Student: The target is a Macro domain-containing protein from an Armatimonadota bacterium: MLFGFSPKPVLRERVGQCTVELYHVLYLRSLRADALILLSNRLLWMGARVSKRVRDEAGDMVEDEARRYAPLPPGEAIHTGGGMLRVRYIVHANPLDEQLIATPELLAAALDSAIKRCEELGARRVIFPDFTDQLVGWNPEECAHAILEAIQRNEGRLQSALIACWDKAHLEGYQHVLARRR
The starting minibinder is: MSKEQIEKERRDIEKIARDLSNGSVSLEEIRKRLEKIFDEHGIFDDVSERSTEEDLEETLRVLEGRIERLSR

The predicted pose of the binder on its target:
Amino acid sequence: MLFGFSPKPVLRERVGQCTVELYHVLYLRSLRADALILLSNRLLWMGARVSKRVRDEAGDMVEDEARRYAPLPPGEAIHTGGGMLRVRYIVHANPLDEQLIATPELLAAALDSAIKRCEELGARRVIFPDFTDQLVGWNPEECAHAILEAIQRNEGRLQSALIACWDKAHLEGYQHVLARRR
Amino acid sequence: MSKEQIEKERRDIEKIARDLSNGSVSLEEIRKRLEKIFDEHGIFDDVSERSTEEDLEETLRVLEGRIERLSR
Repeated sequence: MLFGFSPKPVLRERVGQCTVELYHVLYLRSLRADALILLSNRLLWMGARVSKRVRDEAGDMVEDEARRYAPLPPGEAIHTGGGMLRVRYIVHANPLDEQLIATPELLAAALDSAIKRCEELGARRVIFPDFTDQLVGWNPEECAHAILEAIQRNEGRLQSALIACWDKAHLEGYQHVLARRR
Repeated sequence: MSKEQIEKERRDIEKIARDLSNGSVSLEEIRKRLEKIFDEHGIFDDVSERSTEEDLEETLRVLEGRIERLSR
């Protein structure tokens, strides 16, 4: 455990009242926050892609807790504890329609539901893992835009947003979008 | 999706459901087949190595519902 050690962001920008930071990470547990927002599925399994990374670090108990709320309706969110991650909560949100497709409208609704849930929990410093690999047909720039637009739609609800990327190519896409805001 | 793609997905799912119910293949093989279907059809869903037989049955019920909606 890395007490007193804090990674440095690749980029820091203001988006309204929210400070948005971009991090290149090996492990999510290197970051400390109030909550982590995870895009999930109707059945709340955490067996692949970003969800598996979260379960591997946070522990199986997070998946066990989340599964109690299945099925999660489209656009809705629930929360669990953070397990072994350095967050108080994980907020699980479903961006999928009845055909199991993440439309732009449902992704926006899911992110809005998750941010509002964070505010209700008193969670103002929130991690957004890069979810490029979870959404079929989405690239890192589109994912970055979705997060920024959700923060803007929810002005005042978050104080800090930490975007965490494992993949350098994805990181470059997020960085490009954030840097163009000047 | 085309009608042809929907019918292929239906056949794939129906075969998995039969193989699960009659126990002819292992649960690990069922999971691998479901993962292939998710990838092939662009479905953001998943299964877990921790999924029980009952959990896999629930996943199949969700996929059957998807097919019914796509077929309308």

Tutor: All structures and effects here are what a prediction model expects, and real binding may differ.

Student: If we make D46T and R69K in the binder, do we lose affinity?

Tutor: No, predicted affinity is about the same. In the binder's loop, T46 still touches target W45 and G47 but lacks aspartate's hydrogen bonds to N41 and the G47 backbone. On helix 3, K69 gains a salt bridge to target E98, so the changes may offset each other. The starting design remains the template, our best so far.

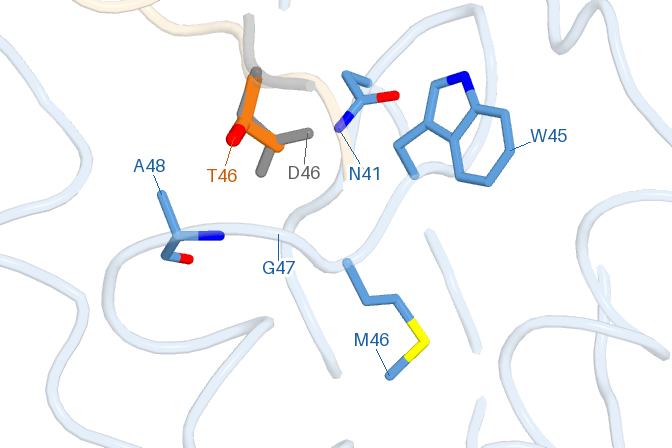
D46T beside target N41, W45, G47 and A48, with the old side chain gray, the new one orange and target residues blue. The close-ups each come from a single predicted structure, whose polar contacts are dashed; the text counts only contacts that most of the models share.

Student: Does the D45N, D46A variant bind more tightly or more loosely?

Tutor: More tightly, in the prediction, so it becomes the template. N45 gives up contact with target L100, but its backbone hydrogen-bonds to N41 and it rests against A48. A46 only grazes the target, dropping aspartate's hydrogen bonds. Removing adjacent negative charges may help the loop settle, though neither substitution can be credited alone.

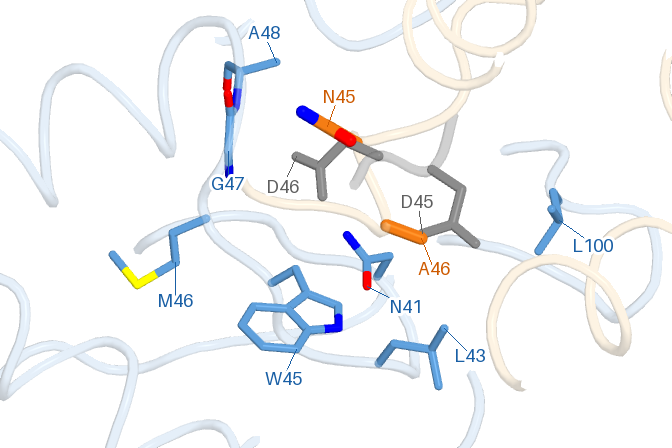
D45N and D46A near target N41, W45, A48 and L100.

Student: Does adding A46I and D55Y weaken the hold?

Tutor: Yes, the expected hold is far weaker, and the model cannot place the binder reliably. On helix 3, D55 lies against target W45 and pairs with R67, a salt bridge tyrosine cannot make. Isoleucine may also crowd the loop.

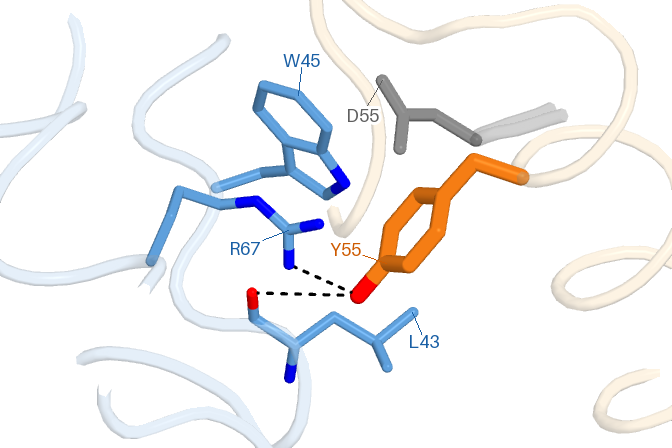
D55Y with target L43, W45 and R67.

Student: With H41V and A46D, do we lose affinity?

Tutor: Yes, computed affinity falls. V41, on helix 2, just brushes target V136, and D46 does not recover its original hydrogen bonds. Elsewhere, binder E58 loses its salt bridge to target R67, and binder V62 leaves target L43. Either substitution could be responsible.

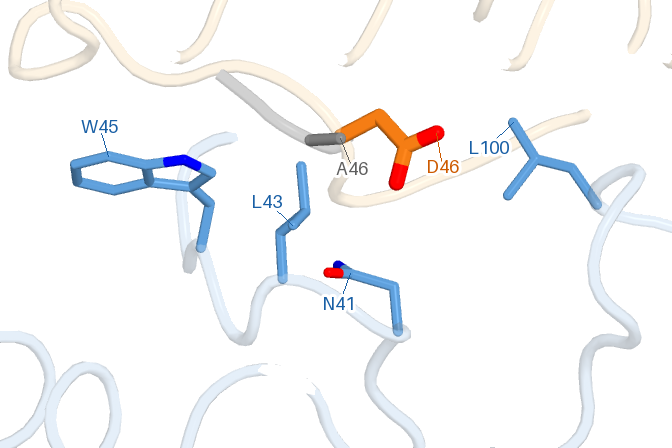
A46D near target N41, L43, W45 and L100.

Student: Is binding tighter or looser with F44N, E49L, D55S and E58Y?

Tutor: Much looser by prediction, with no dependable pose. The binder's F44 nestles among target L39, P95, L96 and L135, a greasy site ill suited to asparagine. The other substitutions remove acids that pair with target R55 and R67, so several losses probably combine.

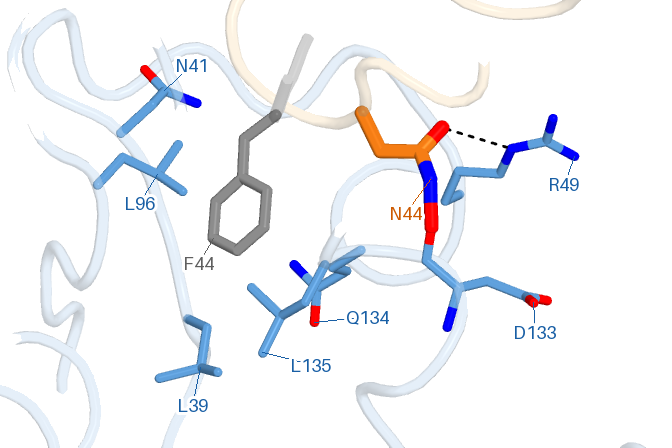
F44N among target L39, L96, Q134 and L135.

Student: Do D39Y, F44M, S48K and T59F reduce the hold?

Tutor: Yes, the modelled hold drops sharply, and the binder's placement is uncertain. D39, on helix 2, can no longer pair with target R49, and methionine lacks F44's flat ring. Lysine puts positive charge where S48 hydrogen-bonds to target R55, while T59 had only slight contact with target L43. The blame cannot be divided.

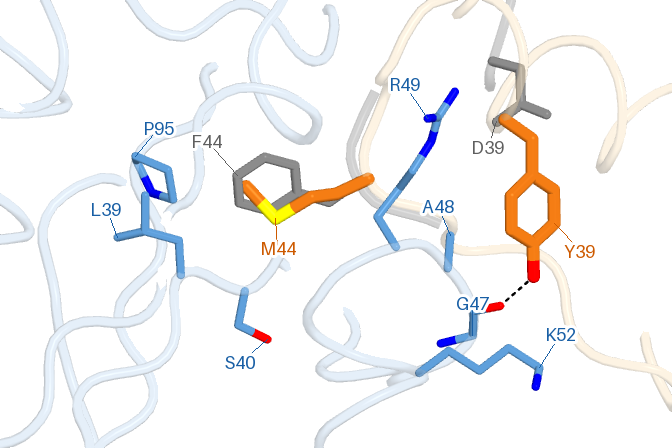
F44M and D39Y near target L39, S40, R49 and P95.

Student: If we make E35F, V47I, E49D and R69K, does affinity fall?

Tutor: No, we gain a great deal of predicted affinity, and this becomes the template. F35 rests on target G47, where glutamate made no lasting contact, and I47 forms a backbone-to-backbone hydrogen bond with that glycine. D49 preserves the salt bridge to target R55, while K69 pairs with target D97 instead of E98. Binder A46 also settles against target N41 and L100. A snugger loop may explain the gain, but no substitution is isolated.

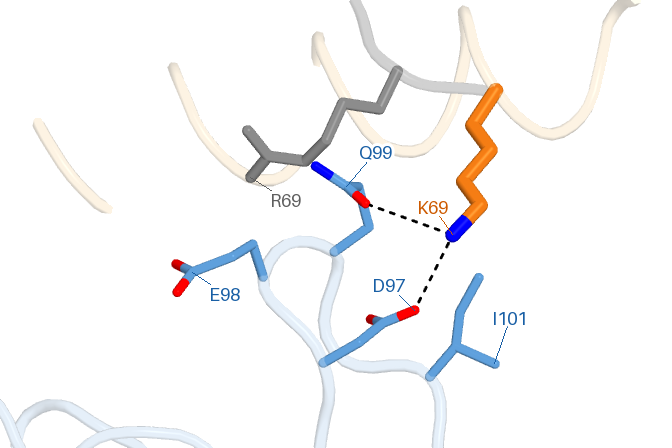
R69K beside target D97, E98 and Q99.

Student: Does the R50Y, S51L, D55L, E58Y variant bind more tightly or more loosely?

Tutor: Far more loosely, the model suggests, and it finds no convincing pose. In the template, R50 pairs with target E63 and D64, D55 with R67, and E58 with R42, while S51 lies against target W45. Uncharged replacements erase those salt bridges, a plausible cause.

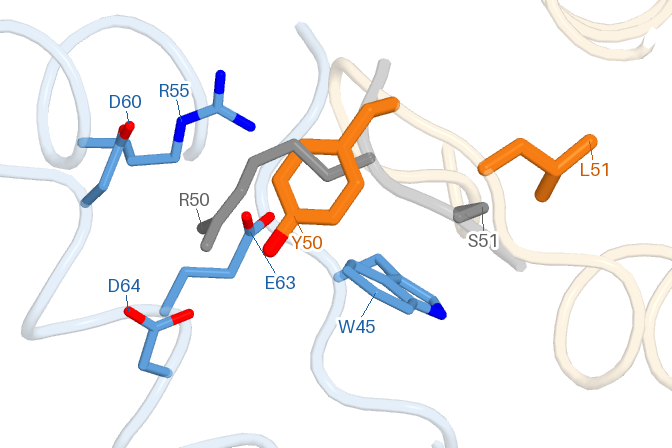
R50Y and S51L laid onto the template's pose, near target W45, E63 and D64.

Student: Do N45Q, A46K, I47F and S48E loosen the grip?

Tutor: Yes, the predicted grip is much weaker, with no trustworthy placement. This stretch runs close against the target, making backbone hydrogen bonds to N41 and G47. Every replacement is larger and may push it away, and glutamate would face target E63, a hydrogen-bond partner of binder S48.

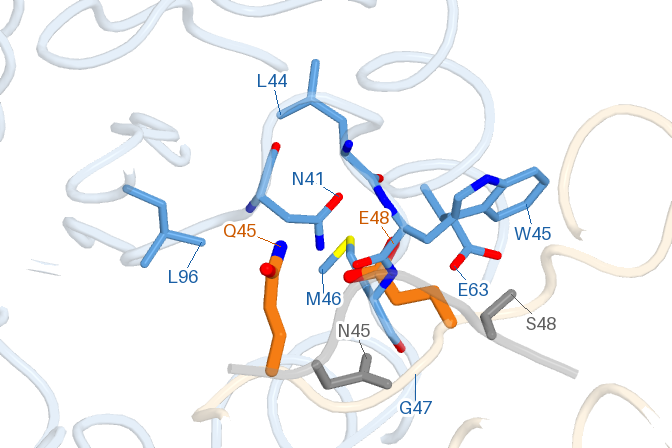
N45Q and S48E overlaid on the template's pose, near target N41, W45, G47 and E63.

Student: Do F44Y and S48N cost affinity?

Tutor: Yes, a lot, as computed. Y44 hydrogen-bonds to target S51, Q134 and the L39 backbone, but loses contact with L135. N48 keeps the bond to target E63 and loses that to R55. Binder I47's backbone bond to target G47 also disappears, so the new polar contacts may come at the expense of the loop's fit.

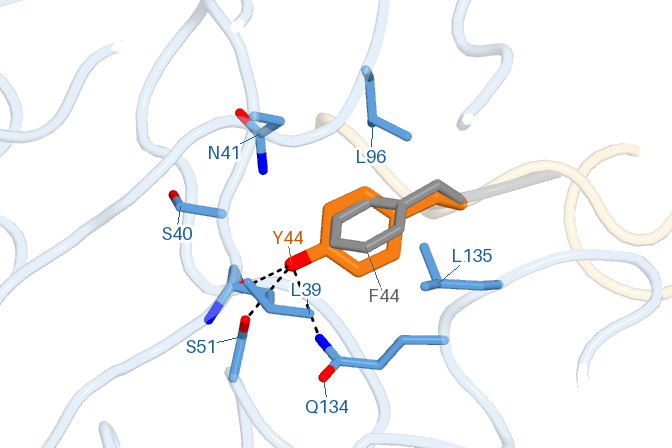
F44Y among target L39, S51, L96, Q134 and L135.

Student: Is binding tighter or looser with D49R and G65Y?

Tutor: It is expected to be much looser. R49 in the binder reaches target D60, but brings positive charge next to target R55, aspartate's former partner. Y65 only skims target E98 and Q99. Repulsion is a likely contributor, and binder D55 also loses its hydrogen bond to target W45.

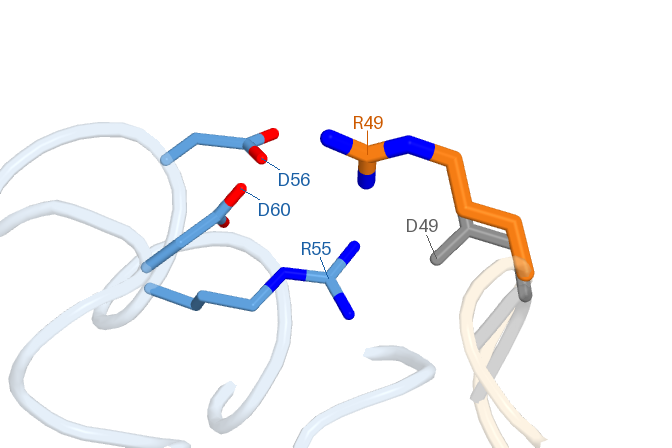
D49R near target R55, D56 and D60.

Student: Do F44L and T52I reduce the hold?

Tutor: Yes, greatly in the prediction, leaving no reliable pose. Leucine is hydrophobic but may not fill the space that F44's ring occupies. T52 only grazes target W45, though isoleucine there could still disturb the loop.

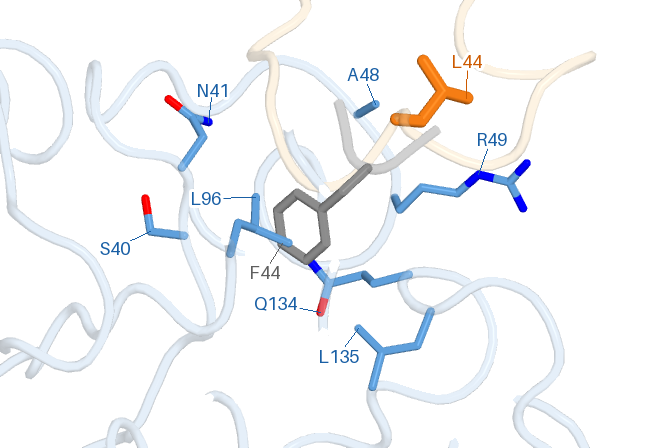
F44L placed on the template's pose, near target S40, L96, Q134 and L135.

Student: If we make E58Y and G65T, do we lose affinity?

Tutor: No, predicted affinity rises, and both enter the template. Y58 trades a salt bridge with target R42 for a hydrogen bond, and lies against both R42 and L43. T65, like glycine, hardly meets target Q99. The contacts point to tyrosine, although threonine could matter too. The earlier losses involving E58Y may therefore reflect its companion substitutions.

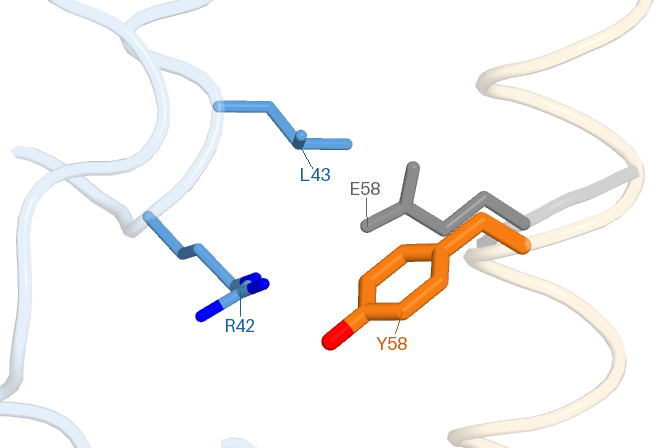
E58Y with target R42 and L43.

Student: Does the F44E, R66H variant bind more tightly or more loosely?

Tutor: Much more loosely, as modelled. E44 keeps contact with target L96 but loses L39, P95, Q134 and L135, and a charge probably sits poorly there. On helix 3, H66 loses arginine's hydrogen bond to the backbone of target Q99.

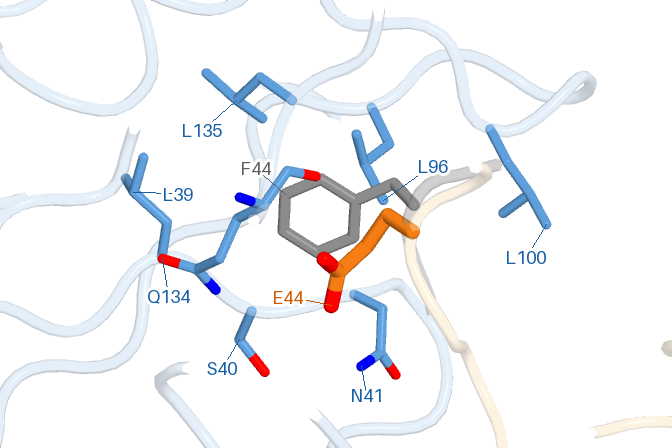
F44E among target L39, L96, Q134 and L135.

Student: Do F38G and D39N weaken the hold?

Tutor: Yes, the computed hold is far weaker. N39 makes a hydrogen bond to target R49 in place of the salt bridge. F38 only brushes target L100, but glycine may destabilize helix 2. Binder F44 also shifts away from target L39 and P95.

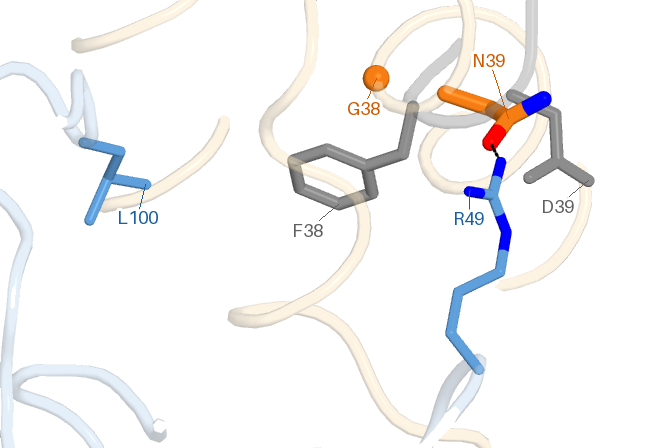
F38G and D39N with target R49 and L100.

Student: Which design comes out best?

Tutor: The template carrying E35F, D45N, D46A, V47I, E49D, E58Y, G65T and R69K. It has a confidently modelled interface and is predicted to bind far better than the start: MSKEQIEKERRDIEKIARDLSNGSVSLEEIRKRLFKIFDEHGIFNAISDRSTEEDLEYTLRVLETRIEKLSR

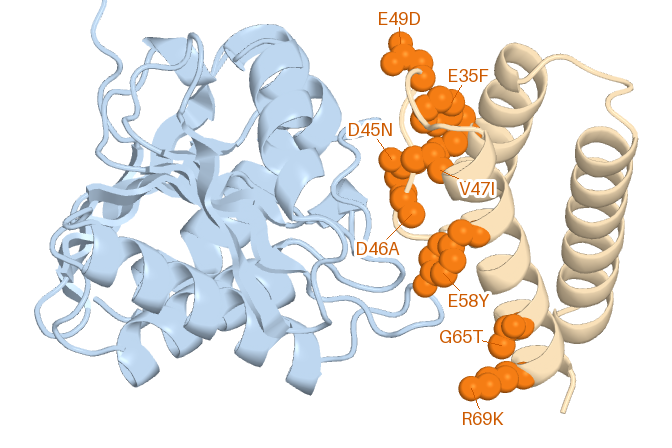
The whole final complex, with the target pale blue, the binder pale orange and side chains that differ from the start as orange spheres.

Student: What does this target want from a binder?

Tutor: The predictions favor phenylalanine at binder position 44, seated among target L39, P95, L96 and L135. They favor a close-fitting N45, A46, I47, S48 loop, with backbone hydrogen bonds to target N41 and G47. Around it, they favor acids at 39, 49 and 55, facing target R49, R55 and R67, and arginine at 50, facing E63 and D64. The best design also sets aromatic rings at 35 and 58 against target G47 and R42, hydrophobic I43 and V62 against L100, and R66 against Q99.

The predictions argue against replacing F44, enlarging the loop's side chains wholesale, removing those salt bridges or placing positive charge beside target R55. Since every step combines substitutions, each preference at a single position remains an inference.